# Substitutions in a nanobody against a Paenibacillus BC1872 family protein

Target, BC1872 family protein: MNRDEVIAKWNSMSPREWDAWVGETVLNMKPGYNKNLNRHGWTTGERRWSSSIPGFTKDISAAWEVLKKFKTYQITYSESGFSHSGMEYRVIVGRNQDVAYSDIETEAICLAALIAVLTQGEGITE

Starting nanobody (both chains numbered sequentially): QVQLVESGGGLVQVGGSLRLSCVVSGSIFSNRAVGWYRQAPGKRREMVADIAPSGNTYYAGSVKGRFTISRDNAKKTSYLQMNNVKPEDTGVYYCRLYSTRSYWGQGTQVTVSS

Modelled complex:
Amino acid sequence: MNRDEVIAKWNSMSPREWDAWVGETVLNMKPGYNKNLNRHGWTTGERRWSSSIPGFTKDISAAWEVLKKFKTYQITYSESGFSHSGMEYRVIVGRNQDVAYSDIETEAICLAALIAVLTQGEGITE
Amino acid sequence: QVQLVESGGGLVQVGGSLRLSCVVSGSIFSNRAVGWYRQAPGKRREMVADIAPSGNTYYAGSVKGRFTISRDNAKKTSYLQMNNVKPEDTGVYYCRLYSTRSYWGQGTQVTVSS
């Protein structure tokens, strides 16, 4: 996907859908059925299971786990908003300097991470 | 240019029902999710329910089975039907339009009395 496609998909989703998308895409969490508990839930690549997805876009502690997947990151706040977007938070992640804006910090973190992962290996950005 | 206006708040007795409305000005309503949040005195604002453009819904555990969120795209309106209300449902209820930029209403007060 290119950056504009990631943003368009984000704008069509609810926060629950954002959290699932982040968990699957950035943290390699997968939907799974736990036979021992007779419940649907989520697994990580480390064979851990949980009955719920973390609130990556709502809880700063959960969003921090997303951000820590990148070796470099920058969070910038501007009370008056960034001039192009008018949004108060800018998050930049990774070596490719993938950027997202939001008026909510946790959402900017998650969107920047999704852009970084989903645009990786794409040959054309326009 | 996008404005959200909540209505339908007020006083309701424990076990009673109340329906909140959120009217959204602007064409972006039909392709955005809508959420309802509430804030009790001394507490942080919390999500109550949301509804995707597809009609898929999600509820906080504290209201599941008692509240129903819906949307009418023709009227650019989301509804929150509150049934079997409890004292802990007291607070200011806000609607939110989800996007990279959040849009919020100004809120409507719900007070549950015994």

All structures and binding effects here are computed rather than measured.

## Serine 99 to glycine

The binder's Ser99, in CDR3, only grazes target Trp10, Asn11 and Trp18. Would glycine be considered an affinity-maturing change?

Result: Yes, predicted affinity rises sharply, and this variant becomes the running best.

Gly99 grazes the same residues plus target Glu107, and binder Pro53 now rests against target Ser12. Removing the side chain probably lets the loop settle into a tight space.

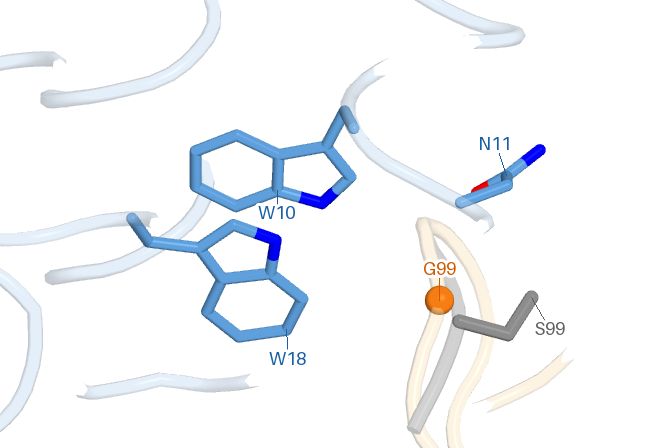
Serine 99 to glycine beside target Trp10, Asn11 and Trp18, with the old side chain gray, the new orange and target residues blue. Only one of the repeated predictions is pictured each time, with dashes for its possible hydrogen bonds; the text goes by what most predictions agree on, which may be fewer bonds.

## Tyrosine 58 to phenylalanine

The binder's Tyr58, in CDR2, lies against target Arg16. Is the phenylalanine variant better, worse or the same as the running best?

Result: About the same in predicted binding, so tyrosine stays.

Phe58 also lies against Arg16, suggesting that the ring matters more than the hydroxyl in this pose.

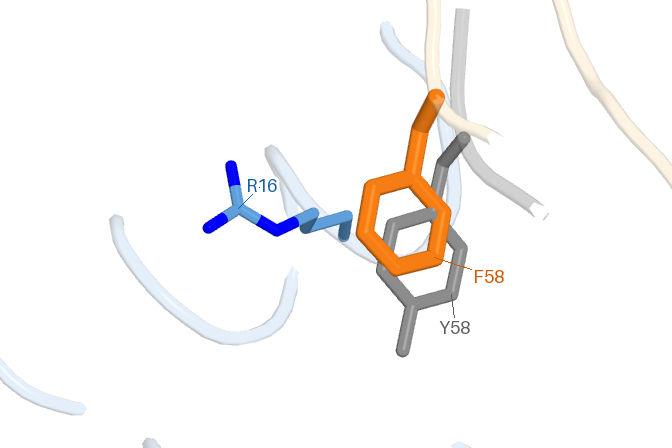
Tyrosine 58 to phenylalanine beside target Arg16.

## Asparagine 31 to arginine and tyrosine 58 to arginine

The binder's Asn31, in CDR1, skims target Asn11 and Ser12, while Tyr58 meets target Arg16. Do these substitutions reduce the binder's hold?

Result: Yes, the predicted hold is greatly reduced, and both are discarded.

Arg31 remains peripheral. Arg58 trades the Arg16 packing for a salt bridge with target Asp19. Binder Thr100 gains contact with target Leu111, but CDR3 loses hydrogen bonds to target Ser102 and Gly86. The salt bridge may come at the price of a shifted pose, though either substitution could be responsible.

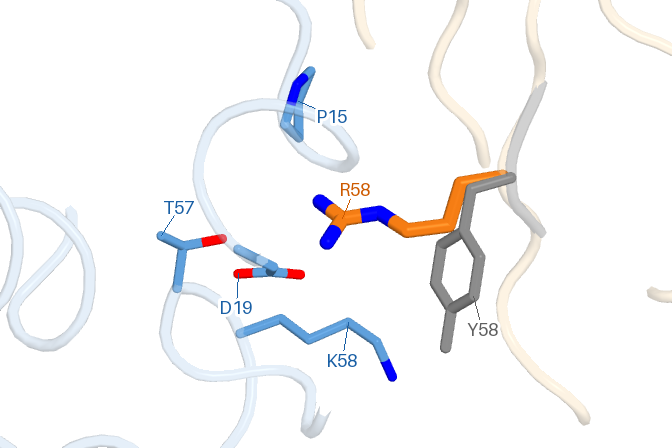
Tyrosine 58 to arginine near target Pro15, Asp19, Thr57 and Lys58, with the old binder laid onto the new pose.

## Serine 102 to isoleucine

The binder's Ser102, in CDR3, forms a backbone hydrogen bond with target Asp103. Which direction does binding move with isoleucine?

Result: Steeply downward in the prediction, so serine stays.

Ile102 keeps that bond and adds packing against target Asp103 and Ile104, so the contacts do not explain the drop. A bulky, branched hydrophobic group may fit poorly beside the charged aspartate.

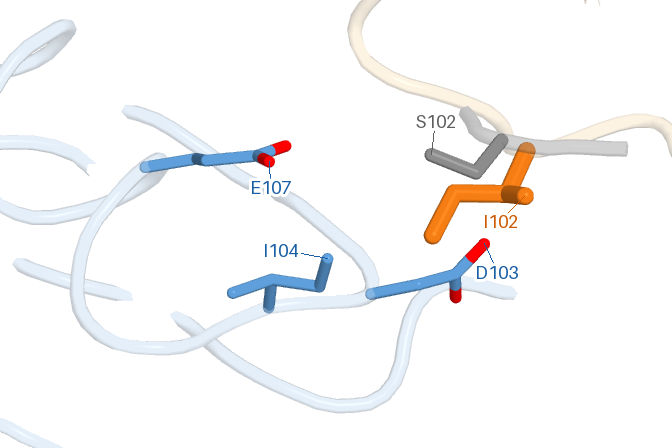
Serine 102 to isoleucine beside target Asp103, Ile104 and Glu107.

## Threonine 100 to glutamine

The binder's Thr100, in CDR3, makes backbone hydrogen bonds with target Asn11 and Ser102. If we swap in glutamine, does the binder hold on any differently?

Result: Yes, it is predicted to hold on better, and this variant becomes the running best.

Gln100 keeps the Asn11 bond, nestles against target Ile7, Met87 and Leu111, and hydrogen-bonds to the backbone of target Tyr101. Its length probably lets it fill a hydrophobic recess while its amide finds a polar partner.

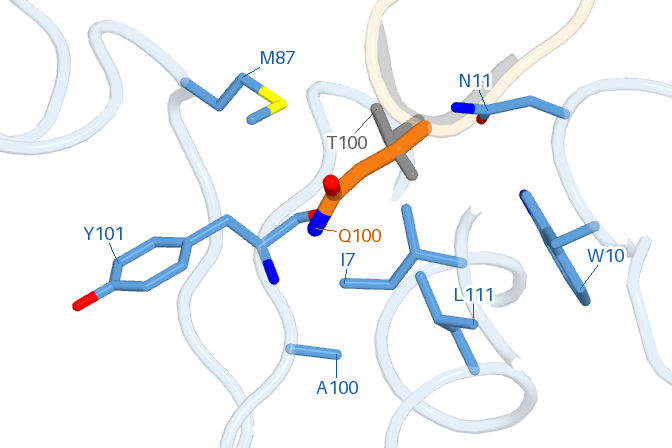
Threonine 100 to glutamine among target Ile7, Trp10, Asn11, Met87, Ala100, Tyr101 and Leu111.

## Tyrosine 58 to phenylalanine, alongside Gln100

The binder's Tyr58 still rests on target Arg16. Would phenylalanine mature affinity in this background?

Result: No, predicted affinity stays essentially flat, and tyrosine is retained.

Phe58 preserves the packing, so the hydroxyl again seems to add little.

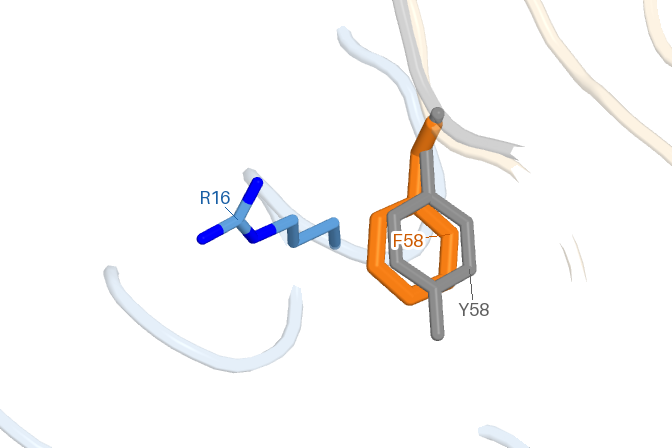
Tyrosine 58 to phenylalanine next to target Arg16.

## Isoleucine 28 to threonine and proline 53 to alanine

The binder's Ile28, in CDR1, has no lasting target contact, while Pro53, in CDR2, touches target Ser12. Is this variant better, worse or the same as the running best?

Result: Better in predicted binding, so both substitutions carry forward.

Thr28 makes no lasting contact either. Ala53 keeps the Ser12 packing and adds a hydrogen bond between their backbones, plausibly because alanine has the backbone NH that proline lacks. Binder Ala33 now bonds backbone to backbone with target Asn11 and moves from Ser14 to Met13. Binder Asp50 meets target Ser14, while binder Arg32 leaves Asn11. Neither substitution is tested alone, so the credit cannot be divided.

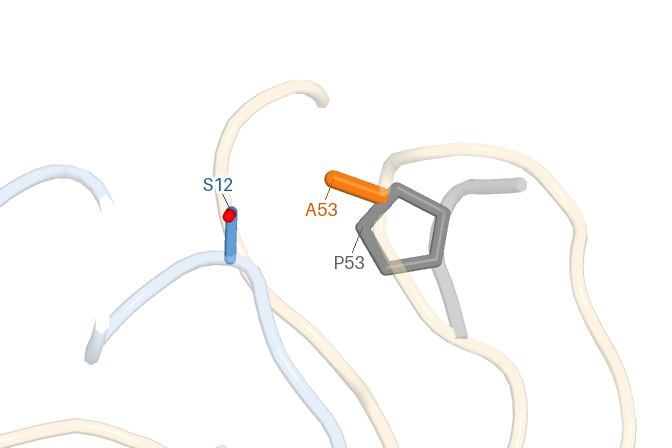
Proline 53 to alanine beside target Ser12.

## Asparagine 56 to arginine and arginine 96 to tyrosine

The binder's Asn56, in CDR2, hydrogen-bonds to target Glu17, and Arg96, in CDR3, forms a salt bridge with target Glu107. Does this pair of substitutions loosen the hold?

Result: Yes, the modelled hold is far weaker, and the running best stands.

Arg56 only brushes Glu17, and Tyr96 only brushes target Ile104. Binder Arg101 gains a salt bridge with target Asp103, but binder Tyr58, Tyr59 and Gln100 lose hydrogen bonds to target Glu17, Arg16 and Ser102, respectively. Leaving both glutamates without their partners probably outweighs the gain.

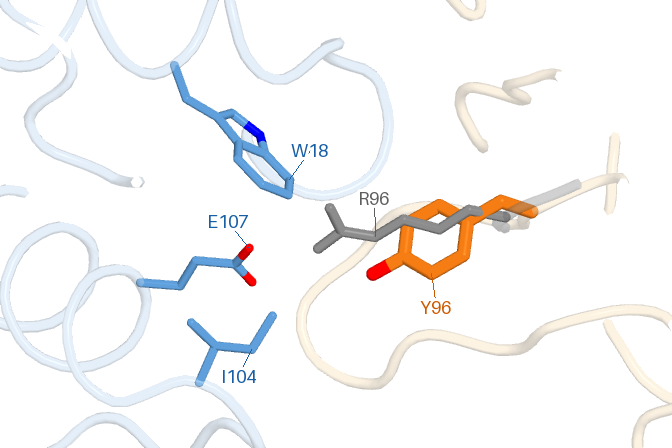
Arginine 96 to tyrosine near target Trp18, Ile104 and Glu107.

## Alanine 33 to asparagine and glutamine 100 to alanine

The binder's Ala33, in CDR1, bonds to the backbone of target Asn11 and touches Met13. Its Gln100 reaches target Ile7, Met87 and Leu111 amid several hydrogen bonds. Which way does binding move?

Result: Far downward in the prediction, and neither substitution is kept.

No reliable pose emerges, so the new contacts are unknown. Asn33 might crowd a close backbone approach, and Ala100 would be too short to fill the recess.

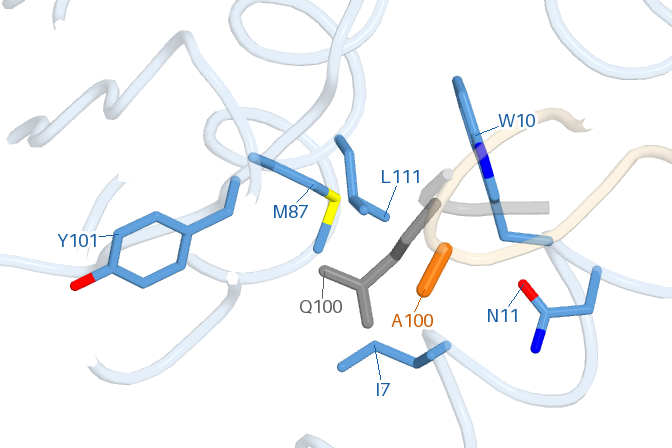
Glutamine 100 to alanine near target Ile7, Asn11, Met87, Tyr101 and Leu111, with the variant laid onto the earlier design's pose.

## Glycine 99 to glutamate and arginine 101 to asparagine

The binder's Gly99 grazes target Trp10, Asn11, Trp18 and Glu107. Its Arg101, also in CDR3, lies on target Met87 and hydrogen-bonds to the Gly86 backbone. Does this variant hold on any differently?

Result: Yes, it is predicted to lose much of its hold and is set aside.

Glu99 presses on Asn11, and Asn101 keeps Met87 but loses Gly86. Backbone hydrogen bonds from binder Tyr59 to target Arg16 and binder Ser102 to target Asp103 disappear. Crowding at 99 and shorter reach at 101 could both contribute.

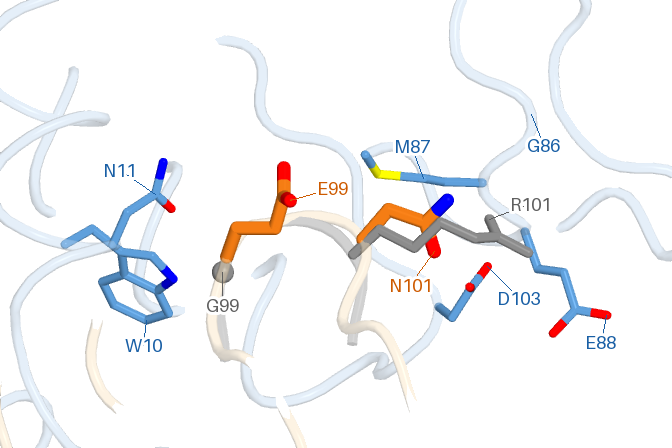
Glycine 99 to glutamate and arginine 101 to asparagine near target Trp10, Asn11, Gly86, Met87 and Asp103.

## Aspartate 50 to tyrosine

The binder's Asp50, in CDR2, sits against target Ser14. Would tyrosine count as affinity-maturing?

Result: No, it severely erodes predicted affinity, so aspartate stays.

Tyr50 contacts target Ser14 and Pro15 and hydrogen-bonds to the Arg16 backbone. However, binder Ala33 loses target Met13, and hydrogen bonds from binder Ala53 to target Ser12 and binder Asn56 to target Glu17 vanish. Replacing the compact polar group apparently unsettles its neighbors.

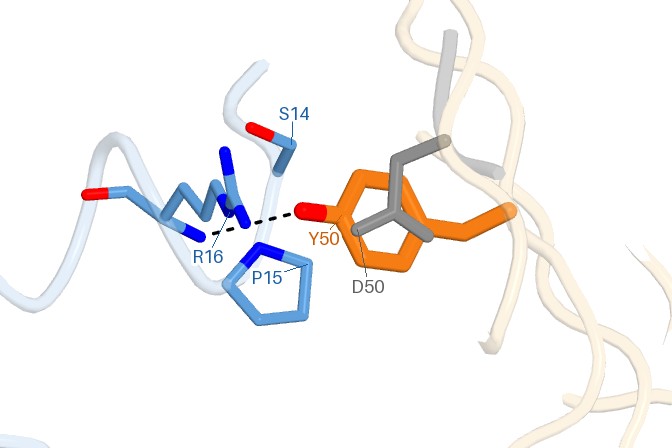
Aspartate 50 to tyrosine beside target Ser14, Pro15 and Arg16.

## Glycine 99 to threonine and glutamine 100 to serine

The binder's Gly99 lies lightly against target Asn11 and nearby residues, while Gln100 fills the target's Ile7, Met87 and Leu111 recess. Is this variant better, worse or the same?

Result: Far worse in computed binding, so the running best stands.

Thr99 presses on Asn11, and Ser100 retains only its backbone bond to that residue. Binder Arg101 and Ser102 lose hydrogen bonds to target Gly86 and Asp103. The pair probably adds bulk where room is scarce and removes it where it is useful.

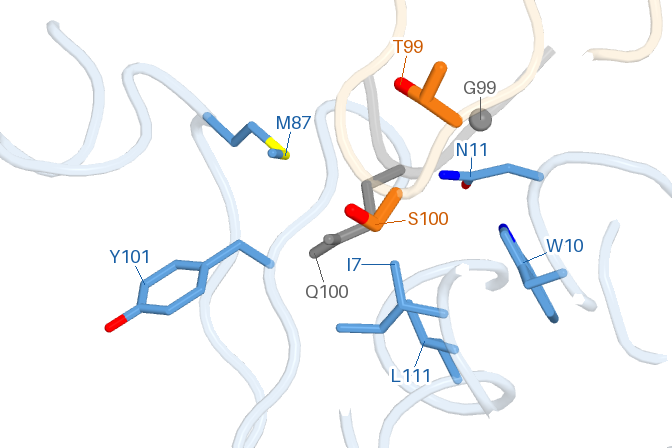
Glycine 99 to threonine and glutamine 100 to serine among target Ile7, Trp10, Asn11, Met87, Tyr101 and Leu111.

## Asparagine 31 to alanine and serine 102 to alanine

The binder's Asn31 skims target Asn11 and Ser12, and its Ser102 makes a backbone bond with target Asp103. Do these alanines reduce the hold?

Result: No, the predicted hold is essentially unaffected, and the running best is unchanged.

Both alanines reproduce the old contacts. Position 102 seems to work through its backbone, with a small side chain sufficient.

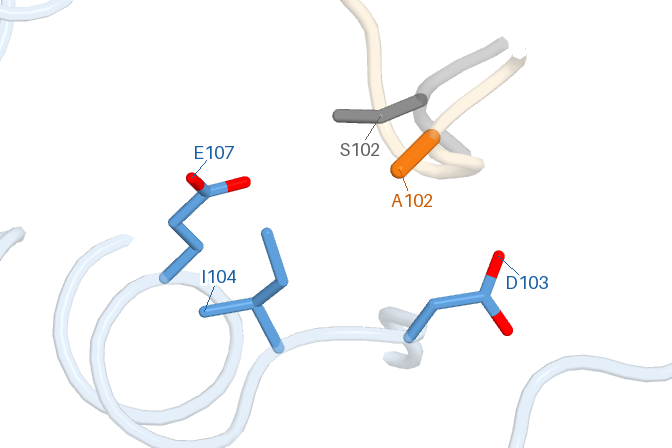
Serine 102 to alanine beside target Asp103, Ile104 and Glu107.

## Asparagine 56 to histidine and glycine 99 to glutamine

The binder's Asn56 hydrogen-bonds to target Glu17, and Gly99 sits near target Trp10 and Asn11. In which direction do these substitutions move binding?

Result: Sharply downward in the prediction, and both are dropped.

His56 hardly reaches Glu17, and Gln99 presses on Asn11. Binder Arg32 and Ala33 regain their earlier packing on target Asn11 and Ser14, but binder Ala33 and Tyr59 lose backbone bonds to target Asn11 and Arg16. Crowding at 99 again fits, although the lost Glu17 bond may matter too.

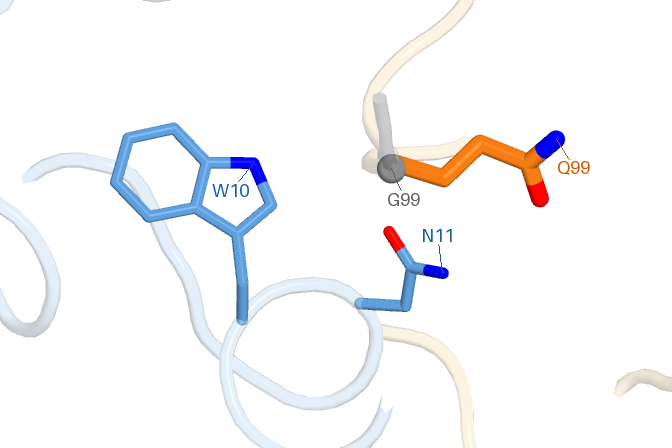
Glycine 99 to glutamine beside target Trp10 and Asn11.

## Asparagine 31 to glutamine and tyrosine 58 to lysine

The binder's Asn31 brushes target Asn11 and Ser12. Its Tyr58 now lies across target Ser14, Arg16 and Glu17, hydrogen-bonding to the last. If we swap in this variant, does the hold change?

Result: Yes, much of the predicted hold is lost, so neither substitution stays.

Gln31 remains marginal, while Lys58 places positive charge against Arg16. Binder Arg32 returns to target Asn11, but binder Ala33, Asp50 and Asn56 lose their links to target Asn11, Ser14 and Glu17, respectively. Repulsion and loss of the ring are plausible causes, though the lysine is not tested alone.

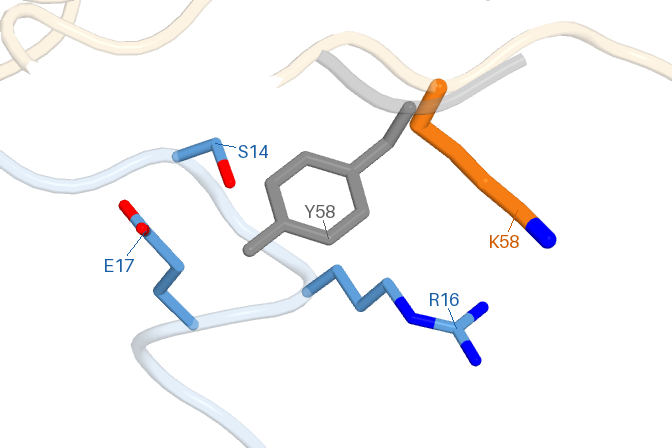
Tyrosine 58 to lysine beside target Ser14, Arg16 and Glu17.

## Aspartate 50 to valine

The binder's Asp50 rests on target Ser14. Would valine be an affinity-maturing change?

Result: No, predicted affinity falls steeply, and aspartate stays.

Val50 touches target Ser14 and Pro15, but binder Ala33 loses target Met13 and binder Tyr59 loses its backbone bond to target Arg16. Since valine and tyrosine both fare poorly, aspartate's charge or polarity probably matters beyond its size.

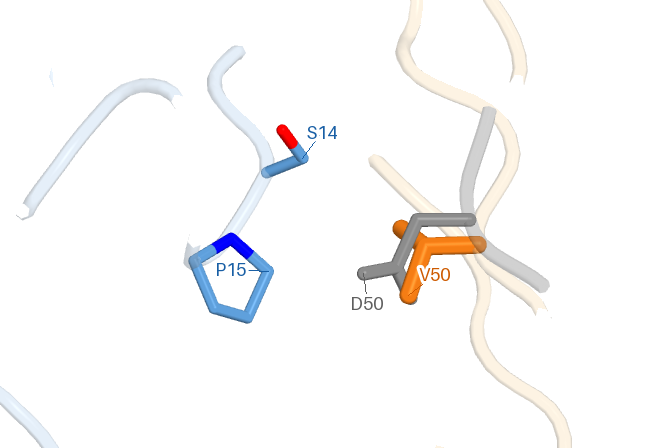
Aspartate 50 to valine beside target Ser14 and Pro15.

## What this target wants from a binder

The overall best combines serine 99 to glycine, threonine 100 to glutamine, isoleucine 28 to threonine and proline 53 to alanine. It has a confidently modelled interface and is predicted to bind far better than the start.

Final nanobody: QVQLVESGGGLVQVGGSLRLSCVVSGSTFSNRAVGWYRQAPGKRREMVADIAASGNTYYAGSVKGRFTISRDNAKKTSYLQMNNVKPEDTGVYYCRLYGQRSYWGQGTQVTVSS

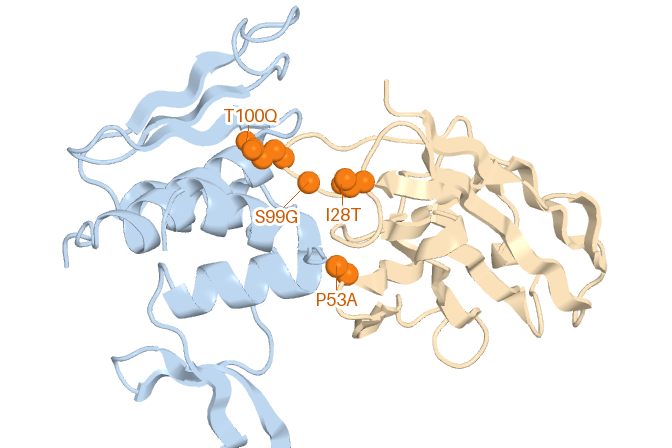
The final complex, with the target pale blue, the binder pale orange and side chains that differ from the start as orange spheres.

In the binder's CDR3, the predictions favor glycine at 99, a long side chain with a polar tip at 100 for the target's Ile7, Met87 and Leu111 recess, and a small residue at 102. Binder Arg96 pairs with target Glu107, Arg101 reaches target Gly86 and Met87, and Tyr98, never varied, covers target Pro15 and Trp18.

Along target Asn11 to Glu17, they favor binder alanines at 33 and 53 for close backbone bonding, aspartate at 50, asparagine at 56 and an aromatic ring at 58, with Tyr59 adding a backbone bond. Some of these preferences rest on paired substitutions and are less certain.

The predictions disfavor added bulk at binder positions 99 and 102, shortening 100, hydrophobic residues at 50, positive charge at 58, and new contacts that displace the existing backbone hydrogen bonds.